# Nanobody design review: PTS sugar transporter subunit IIA

A methionine at the end of a target helix anchored the site, with the starting nanobody meeting both its side chain and its backbone. The target was subunit IIA of a PTS sugar transporter from Bacillota. All complex structures and binding effects described here were computed, not measured.

Target sequence: MIVVVMGHGGYAKGVKLNLEMIVGIPEFMHFIDLTKEDDLYSFKNKVDLLLQEFNEEEEVLFVCDLLGATPFRVAAEICVSHPGKYYTAAGLNAMALMEIGMTDNRGLSIEELANRAVETTRSAVAKFPE

Starting nanobody, numbered sequentially along the chain: QVQLQESGGGLVQAGSSLRLACAATGSIRSILAMGWYRQAPGKQRGMVAIISGNGYTNYADSVKGRFTISRDNAKNTVYLQMNSLKPEDTATYYCHAGVILAGYPRPFMAYYWGQGTQVTVSS

The predicted pose of the binder on its target:
């Protein structure tokens, strides 16, 4: 399985640096940012070039910063072409990203991984005091 | 909640090997990372080796090629194989774990330390 973190500016780079600080980058995780120098075409090309490196049977989870923004929309369009194999999520918190990057996911389908990440995010949001 | 149980320290001659073990017990949903830190007299505690729950490793430069960290997921146990020991490796070795706790309605991240095990390497 493959995980592609995508966002605006330095979002994906920030997630990468966070994981590097703790253990290093898992080989299954990839990081692409939509920068100020990108338009829609150049960003889609970066994503398409990355995906060409993987076997046709690979499952992919996109992890995007903002629901409905350009990285998420590009990912969603690609997922439509890969039913059951590609999923996209947006708005995951640091707990969910750490769980993806650091725990053993080998018993999960990509859909189950996406579902767990959404549930971890929803459950791990809190404030203090209540 | 969670306890870290260390074993395997001791006094050895330079060039010898030791193997440390650390078992995590308690209410654990997921192990994010486990590993070893060490502290010599007069120095700050420093990272030696860490392994993530999915098997990715990170080593201090001073131990690369000599030390190997590994894990047994079924037992929530990590091992540090320490080969070609040097007097400079003399320290108290502390197991460290970052986990997501079980038994709460929300996932909580927590960090735990072992009590430490002494490794002394004589020339």
């Amino acid at each position: 399985m493959i995980v592609v973190v995508m966002g605006h500016g330095g979002y994906a780079k920030g997630v990468k640096l966070n994981l590097e600080m703790i253990v290093g980058i898992p080989e299954f995780m990839h990081f692409i940012d939509l920068t100020k120098e990108d338009d829609l075409y150049s960003f889609k090309n970066k994503v398409d070039l990355l995906l060409q490196e993987f076997n046709e049977e690979e499952e992919v989870l996109f992890v995007c910063d903002l629901l409905g923004a350009t990285p998420f929309r590009v990912a969603a369009e690609i997922c439509v072409s890969h039913p059951g194999k590609y999923y996209t999520a947006a708005g995951l918190n640091a707990m969910a990203l750490m769980e993806i990057g650091m725990t053993d996911n080998r018993g999960l389908s990509i859909e189950e991984l996406a579902n767990r990440a959404v549930e971890t995010t929803r459950s791990a949001v809190a404030k203090f005091p209540e | 909640q969670v306890q870290l149980q260390e074993s395997g320290g001791g006094l050895v001659q330079a060039g010898s090997s030791l193997r440390l073990a650390c078992a995590a017990t308690g209410s654990i949903r997921s192990i994010l990372a486990m590993g070893w830190y060490r502290q010599a007299p007069g120095k700050q505690r420093g990272m030696v080796a860490i392994i993530s729950g999915n098997g990715y490793t990170n080593y201090a430069d001073s131990v690369k090629g000599r030390f190997t960290i590994s894990r047994d997921n079924a037992k929530n146990t990590v091992y540090l194989q320490m080969n070609s020991l040097k007097p400079e490796d003399t320290a108290t070795y502390y197991c460290h774990a970052g986990v997501i706790l079980a038994g709460y309605p929300r996932p909580f991240m927590a960090y735990y330390w072992g009590q430490g095990t002494q490794v002394t390497v004589s020339s």

That methionine, target M102, lay against binder L32 of CDR1 and formed backbone hydrogen bonds with G53 and N54 of CDR2. Elsewhere, CDR2 covered target V23, P26 and F28, while CDR3 reached target M95, E99 and the stretch from S123 to A126. Binder R29 formed a salt bridge with target E99. Each trial made replacements in the current lead, initially this nanobody, and was compared with it.

Trial 1. A33E in CDR1 was predicted to be very harmful. The alanine had only grazed target V23, and the glutamate variant could not be placed reliably. A carboxylate was probably a poor neighbour for this nonpolar spot.

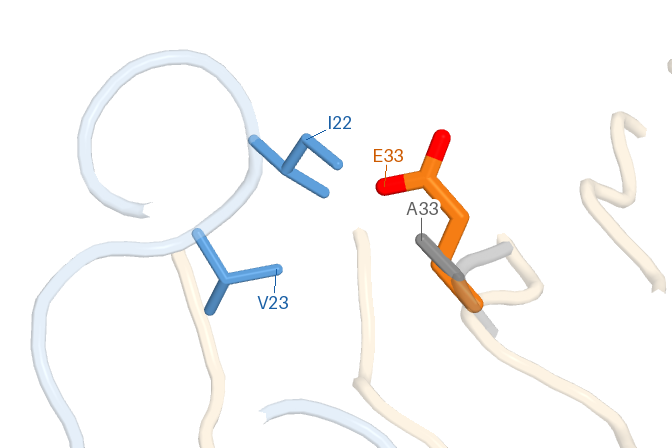
A33E beside target I22 and V23, with the old side chain in gray, the new one in orange and target residues in blue. Here and below, any dashes link polar atoms that lie close in one sampled model; the text counts only contacts that most of the models share.

Trial 2. With L32Q, predicted affinity was much lower. The leucine had rested against target M102, and no dependable complex emerged with glutamine. The two side chains are similar in size, which suggests that the trouble lay in putting a polar amide against the methionine.

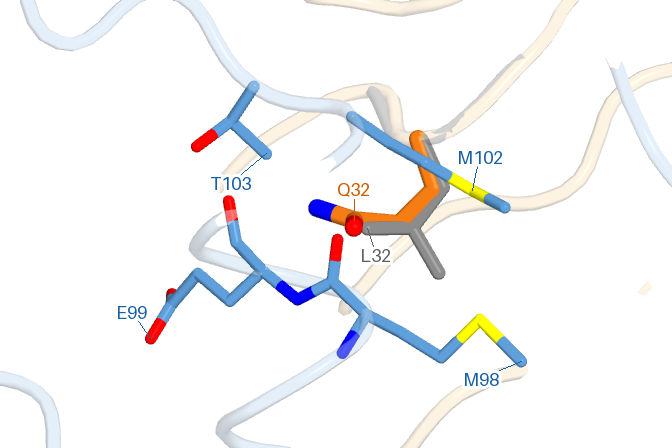
L32Q superimposed on the earlier pose, with target M98, E99, M102 and T103.

Trial 3. S52T + G53P underperformed in silico. Binder S52 had contacted target V23, and G53 had bonded to the backbone of target M102; the variant's position was uncertain. Proline restricts the backbone and lacks an amide hydrogen, so it may have disturbed that pairing, although the threonine could also have contributed.

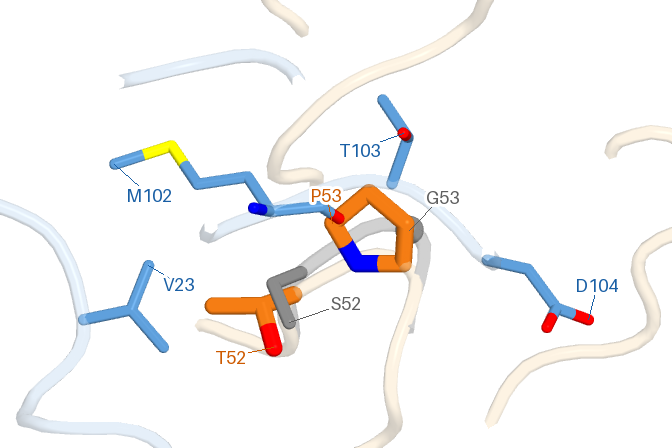
S52T + G53P overlaid on the earlier pose, near target V23, M102, T103 and D104.

Trial 4. I31P + L32V gave far lower predicted affinity. Binder I31 had only skimmed target M102 and T103, whereas L32 sat firmly against M102. No credible binding mode remained. Valine may have been too short to reach the methionine, or proline may have distorted CDR1.

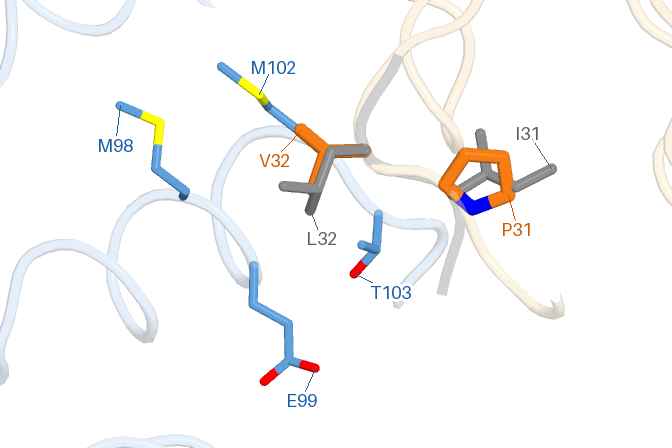
I31P + L32V placed on the earlier pose, with target M98, E99, M102 and T103.

Trial 5. A33K outperformed the starting design in silico and was carried forward. Lysine lay against target V23, which alanine had hardly reached. Binder Y56 shifted from target P26 to V23, framework N73 gained a hydrogen bond to target D104, and binder N54 lost its packing against target T103. Since glutamate had fared badly here, length alone was an unlikely explanation. Lysine's hydrocarbon stem may have suited the valine while its charge suited a site with several acidic residues.

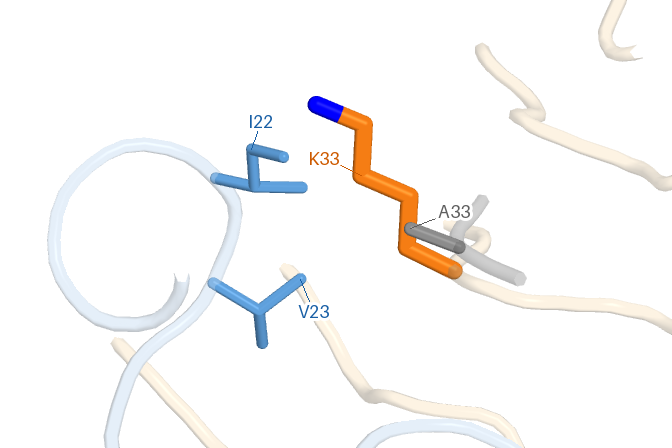
A33K next to target I22 and V23.

Trial 6. I50R in CDR2 was predicted to be harmful. The isoleucine had lightly touched target V23, but arginine found no lasting partner. Binder K33 and Y56 both came away from V23, and S30 from target T103, although S52 gained contact with target M102. The bulky, charged side chain seemed to unsettle its neighbours around the valine.

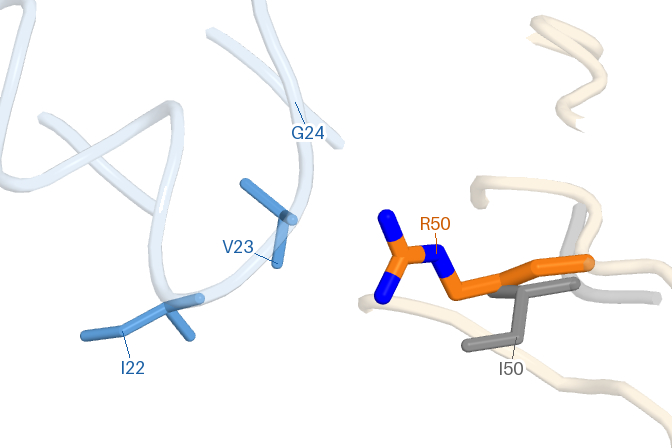
I50R with target I22, V23 and G24.

Trial 7. Predicted affinity was lower with R106P in CDR3. The arginine had hydrogen-bonded to the backbone of target S123 and V125, whereas proline simply leaned on target A124. Proline cannot donate hydrogen bonds, and its small nonpolar contact apparently did not make up for them.

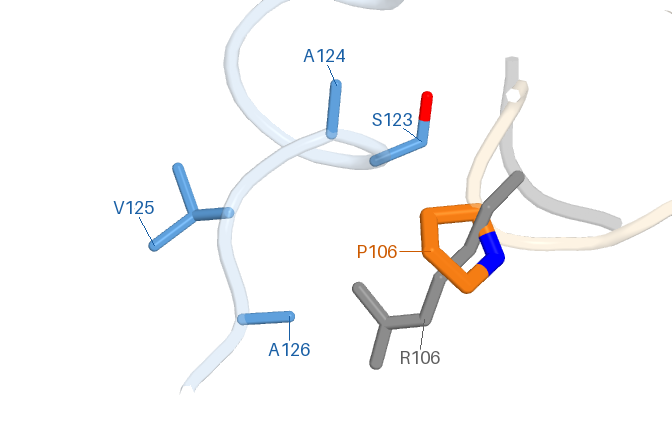
R106P along target S123, A124, V125 and A126.

Trial 8. P107F was predicted to be helpful and joined A33K in the current lead. Proline had contacted target S123 and A124. Phenylalanine extended along the target helix over E119, T120 and S123, and its backbone bonded to that of S123. Binder R29 added a salt bridge to target E119, S30 moved its packing from target T103 to E99, and S52 took up contact with target V23 as K33 lost it. Both the larger side chain and the release from proline's backbone constraints plausibly contributed.

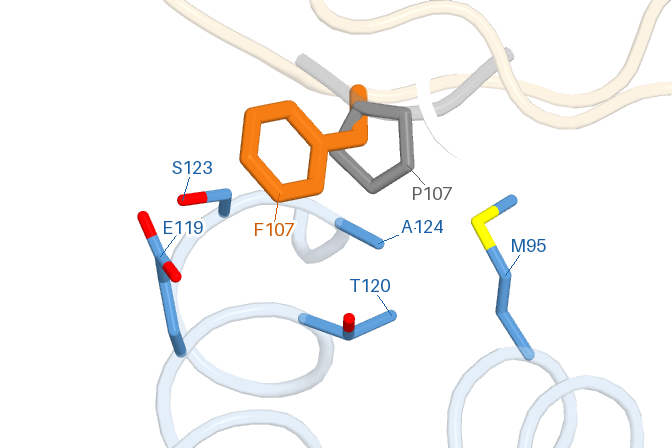
P107F among target M95, E119, T120, S123 and A124.

Trial 9. R29G + P105A underperformed badly in silico. Binder R29 had made salt bridges with target E99 and E119, plus hydrogen bonds to T120 and the backbone of R116. Glycine kept none of these. The nanobody adopted a different pose, in which position 105, previously without a stable contact, brushed target I22. Loss of the arginine was the likelier cause, though the pair did not isolate it.

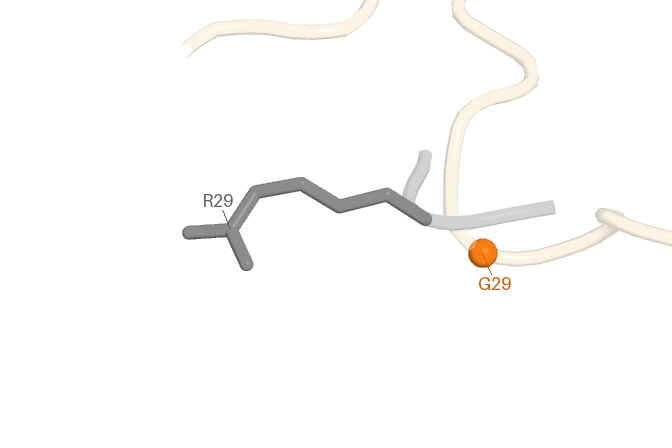
R29G with the old binder laid onto the new pose, and no target residue near enough to draw.

Trial 10. R29N + G53D left predicted affinity far lower, and the complex was poorly defined. Asparagine is too short and lacks the charge to reproduce the salt bridges to target E99 and E119. Aspartate also added bulk and charge where glycine had met the backbone of target M102. Either could have been responsible.

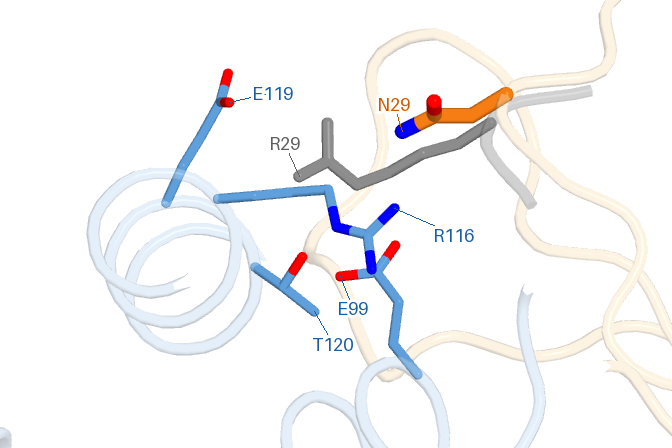
R29N mapped onto the earlier pose, with target E99, R116, E119 and T120.

Trial 11. S30D was predicted to be strongly harmful. The serine had nestled against target E99 and hydrogen-bonded to it, while the aspartate variant had no trustworthy placement. Repulsion between the two carboxylates was the simplest reading.

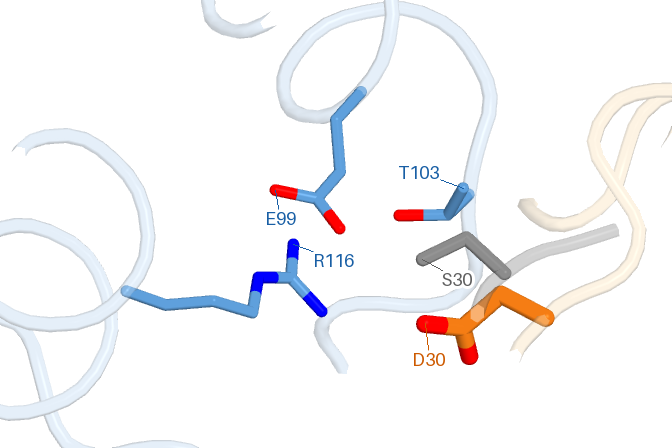
S30D near target E99, T103 and R116.

Trial 12. R29L + I100R underperformed by a wide margin in silico. The pair removed the charged partner of target E99 and E119 and put a charge where binder I100 had covered target M95 and E99. No reliable arrangement resulted, so a new arginine near E99 evidently did not substitute for the old one.

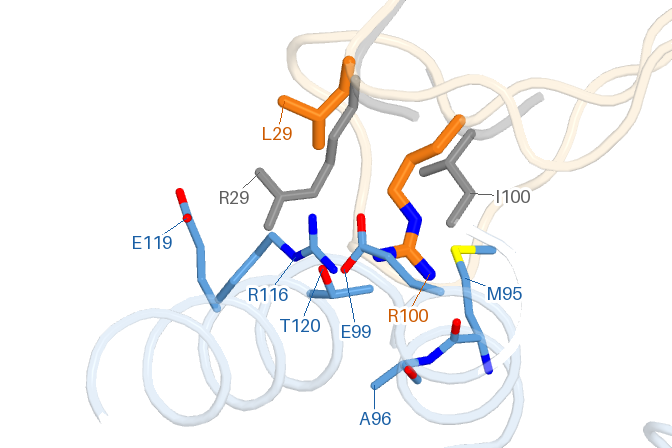
R29L + I100R superimposed on the earlier pose, with target M95, A96, E99, R116, E119 and T120.

Trial 13. R29L alone also gave much lower predicted affinity and an uncertain pose. This isolated position 29: leucine offers bulk but no salt bridges or side-chain hydrogen bonds. The arginine's polar links to target E99, R116, E119 and T120 therefore appeared central, while the separate effect of I100R stayed unknown.

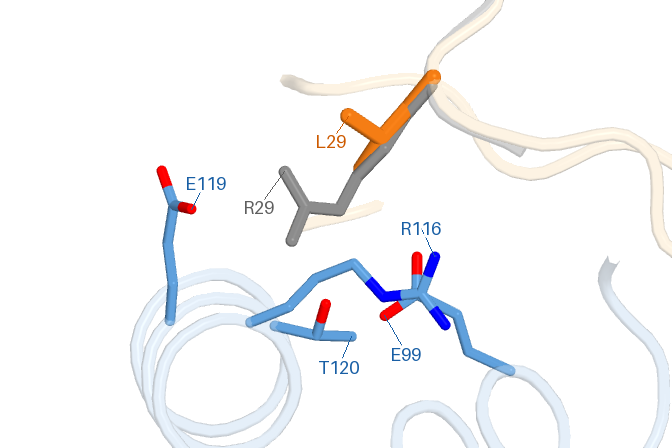
R29L overlaid on the earlier pose, beside target E99, R116, E119 and T120.

Trial 14. F107D was predicted to be severely harmful. The ring had covered target E119, T120 and S123, and with aspartate the nanobody found no convincing position. The replacement probably both gave up nonpolar surface and brought a negative charge too near E119.

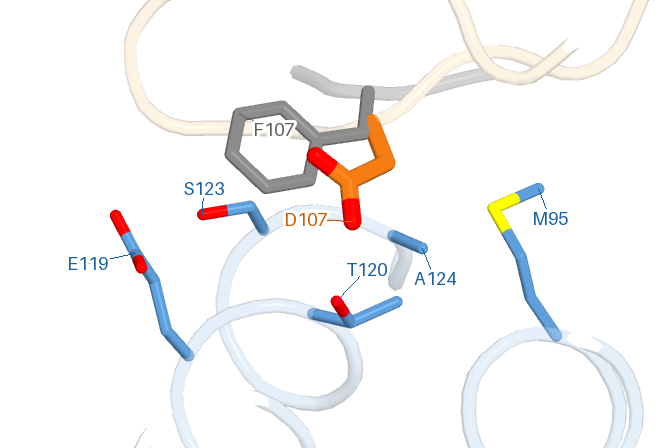
F107D placed on the earlier pose, with target M95, E119, T120, S123 and A124.

Trial 15. With M109E, predicted affinity was again far lower. Binder M109 had lain against target M95, and the variant's contacts could not be established. Burying a carboxylate against a methionine would cost hydration with no opposite charge in return, a likely reason for the drop.

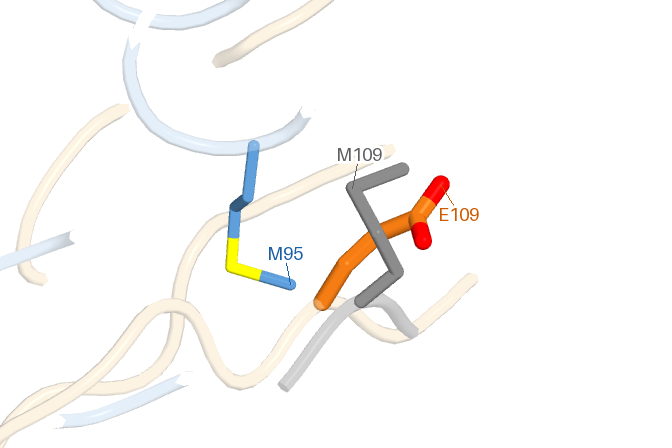
M109E mapped onto the earlier pose, next to target M95.

Trial 16. Y56M + F108Y gave higher predicted affinity, and both replacements were kept. Binder Y56 had contacted target V23 and G24, whereas methionine lay along G24, I25 and P26. Position 108 only grazed target M95 with either ring. The contacts hinted that a flexible side chain followed the target loop better, but neither replacement was tested alone.

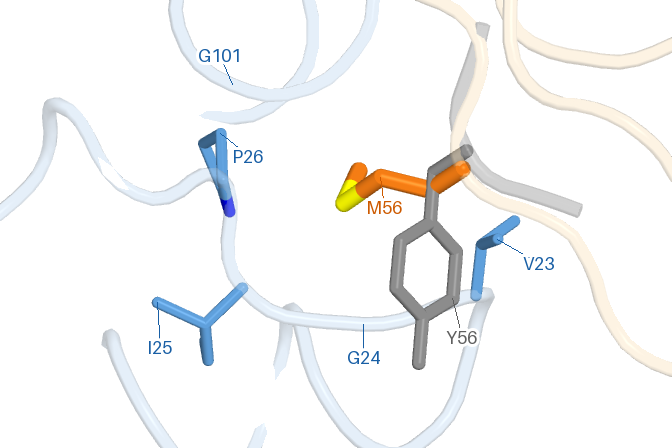
Y56M with target V23, G24, I25, P26 and G101.

Trial 17. F107L was predicted to be harmless but no real gain, so the current lead kept phenylalanine. Leucine retained contact with target T120 and S123 and the backbone bond to S123, but not the contact with E119. Binder I50, M56 and R106 gained packing against target V23, M102 and A126, respectively, while S30 lost its packing against target E99. An aromatic ring thus seemed unnecessary, provided the residue was sizeable and nonpolar.

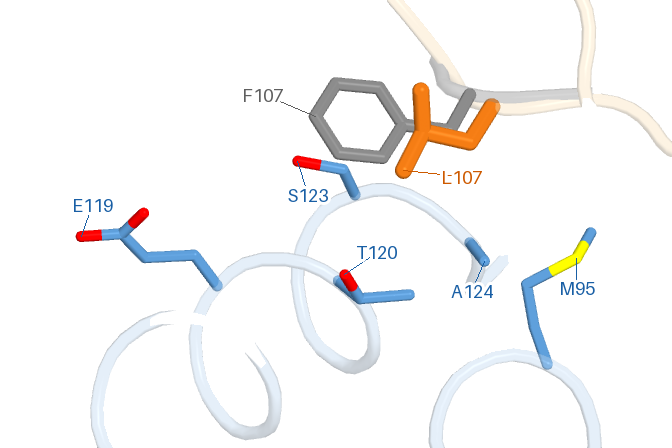
F107L among target M95, E119, T120, S123 and A124.

Trial 18. L32N + T57M underperformed heavily in silico. Binder L32 had been seated against target M98 and M102, while T57 scarcely reached target V23. The variant yielded no well-defined complex. The result resembled that of L32Q and pointed to another misplaced amide, although a contribution from T57M could not be excluded.

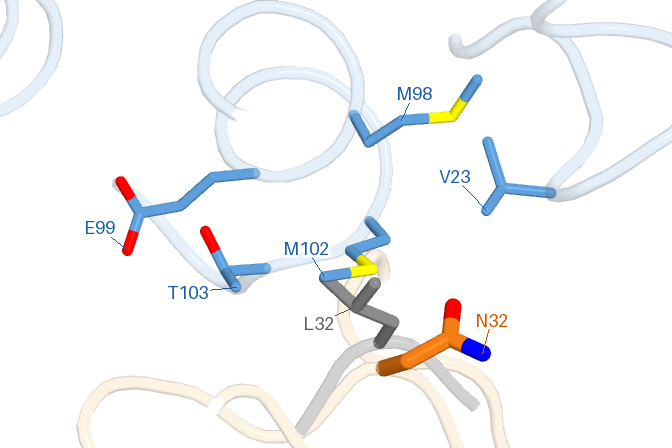
L32N near target V23, M98, E99, M102 and T103.

The best design was that of trial 16, carrying A33K + Y56M + P107F + F108Y. It far outperformed the starting nanobody in silico, and its interface was predicted with confidence.

Final sequence: QVQLQESGGGLVQAGSSLRLACAATGSIRSILKMGWYRQAPGKQRGMVAIISGNGMTNYADSVKGRFTISRDNAKNTVYLQMNSLKPEDTATYYCHAGVILAGYPRFYMAYYWGQGTQVTVSS

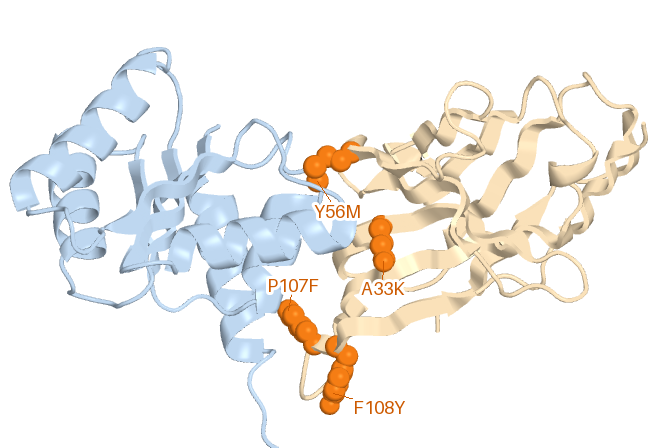
The final complex, with the target in pale blue, the binder in pale orange and side chains that differ from the start as orange spheres.

Against this target, the predictions favored a binder that paired with the acidic residues and covered the methionines. In CDR1, that meant arginine at 29 for target E99 and E119, a small neutral hydrogen-bonding residue at 30 beside E99, and leucine at 32 against target M98 and M102. At 33, near target V23, lysine was preferred to alanine.

In CDR2, the favored designs kept G53 and N54 bonded to the backbone of target M102. Methionine at 56 fitted the target loop from G24 to P26, though its predicted benefit was seen only together with F108Y. In CDR3, they kept R106 as a donor to the target backbone, phenylalanine or leucine at 107 over target T120 and S123, and nonpolar I100 and M109 against target M95.

The predictions disfavored acidic residues at binder positions 30, 33, 107 and 109, a polar amide at 32, arginine at 50, proline at 106, and every tested loss of R29. Prolines at 31 and 53 were also suspect, though each was tried only alongside another replacement.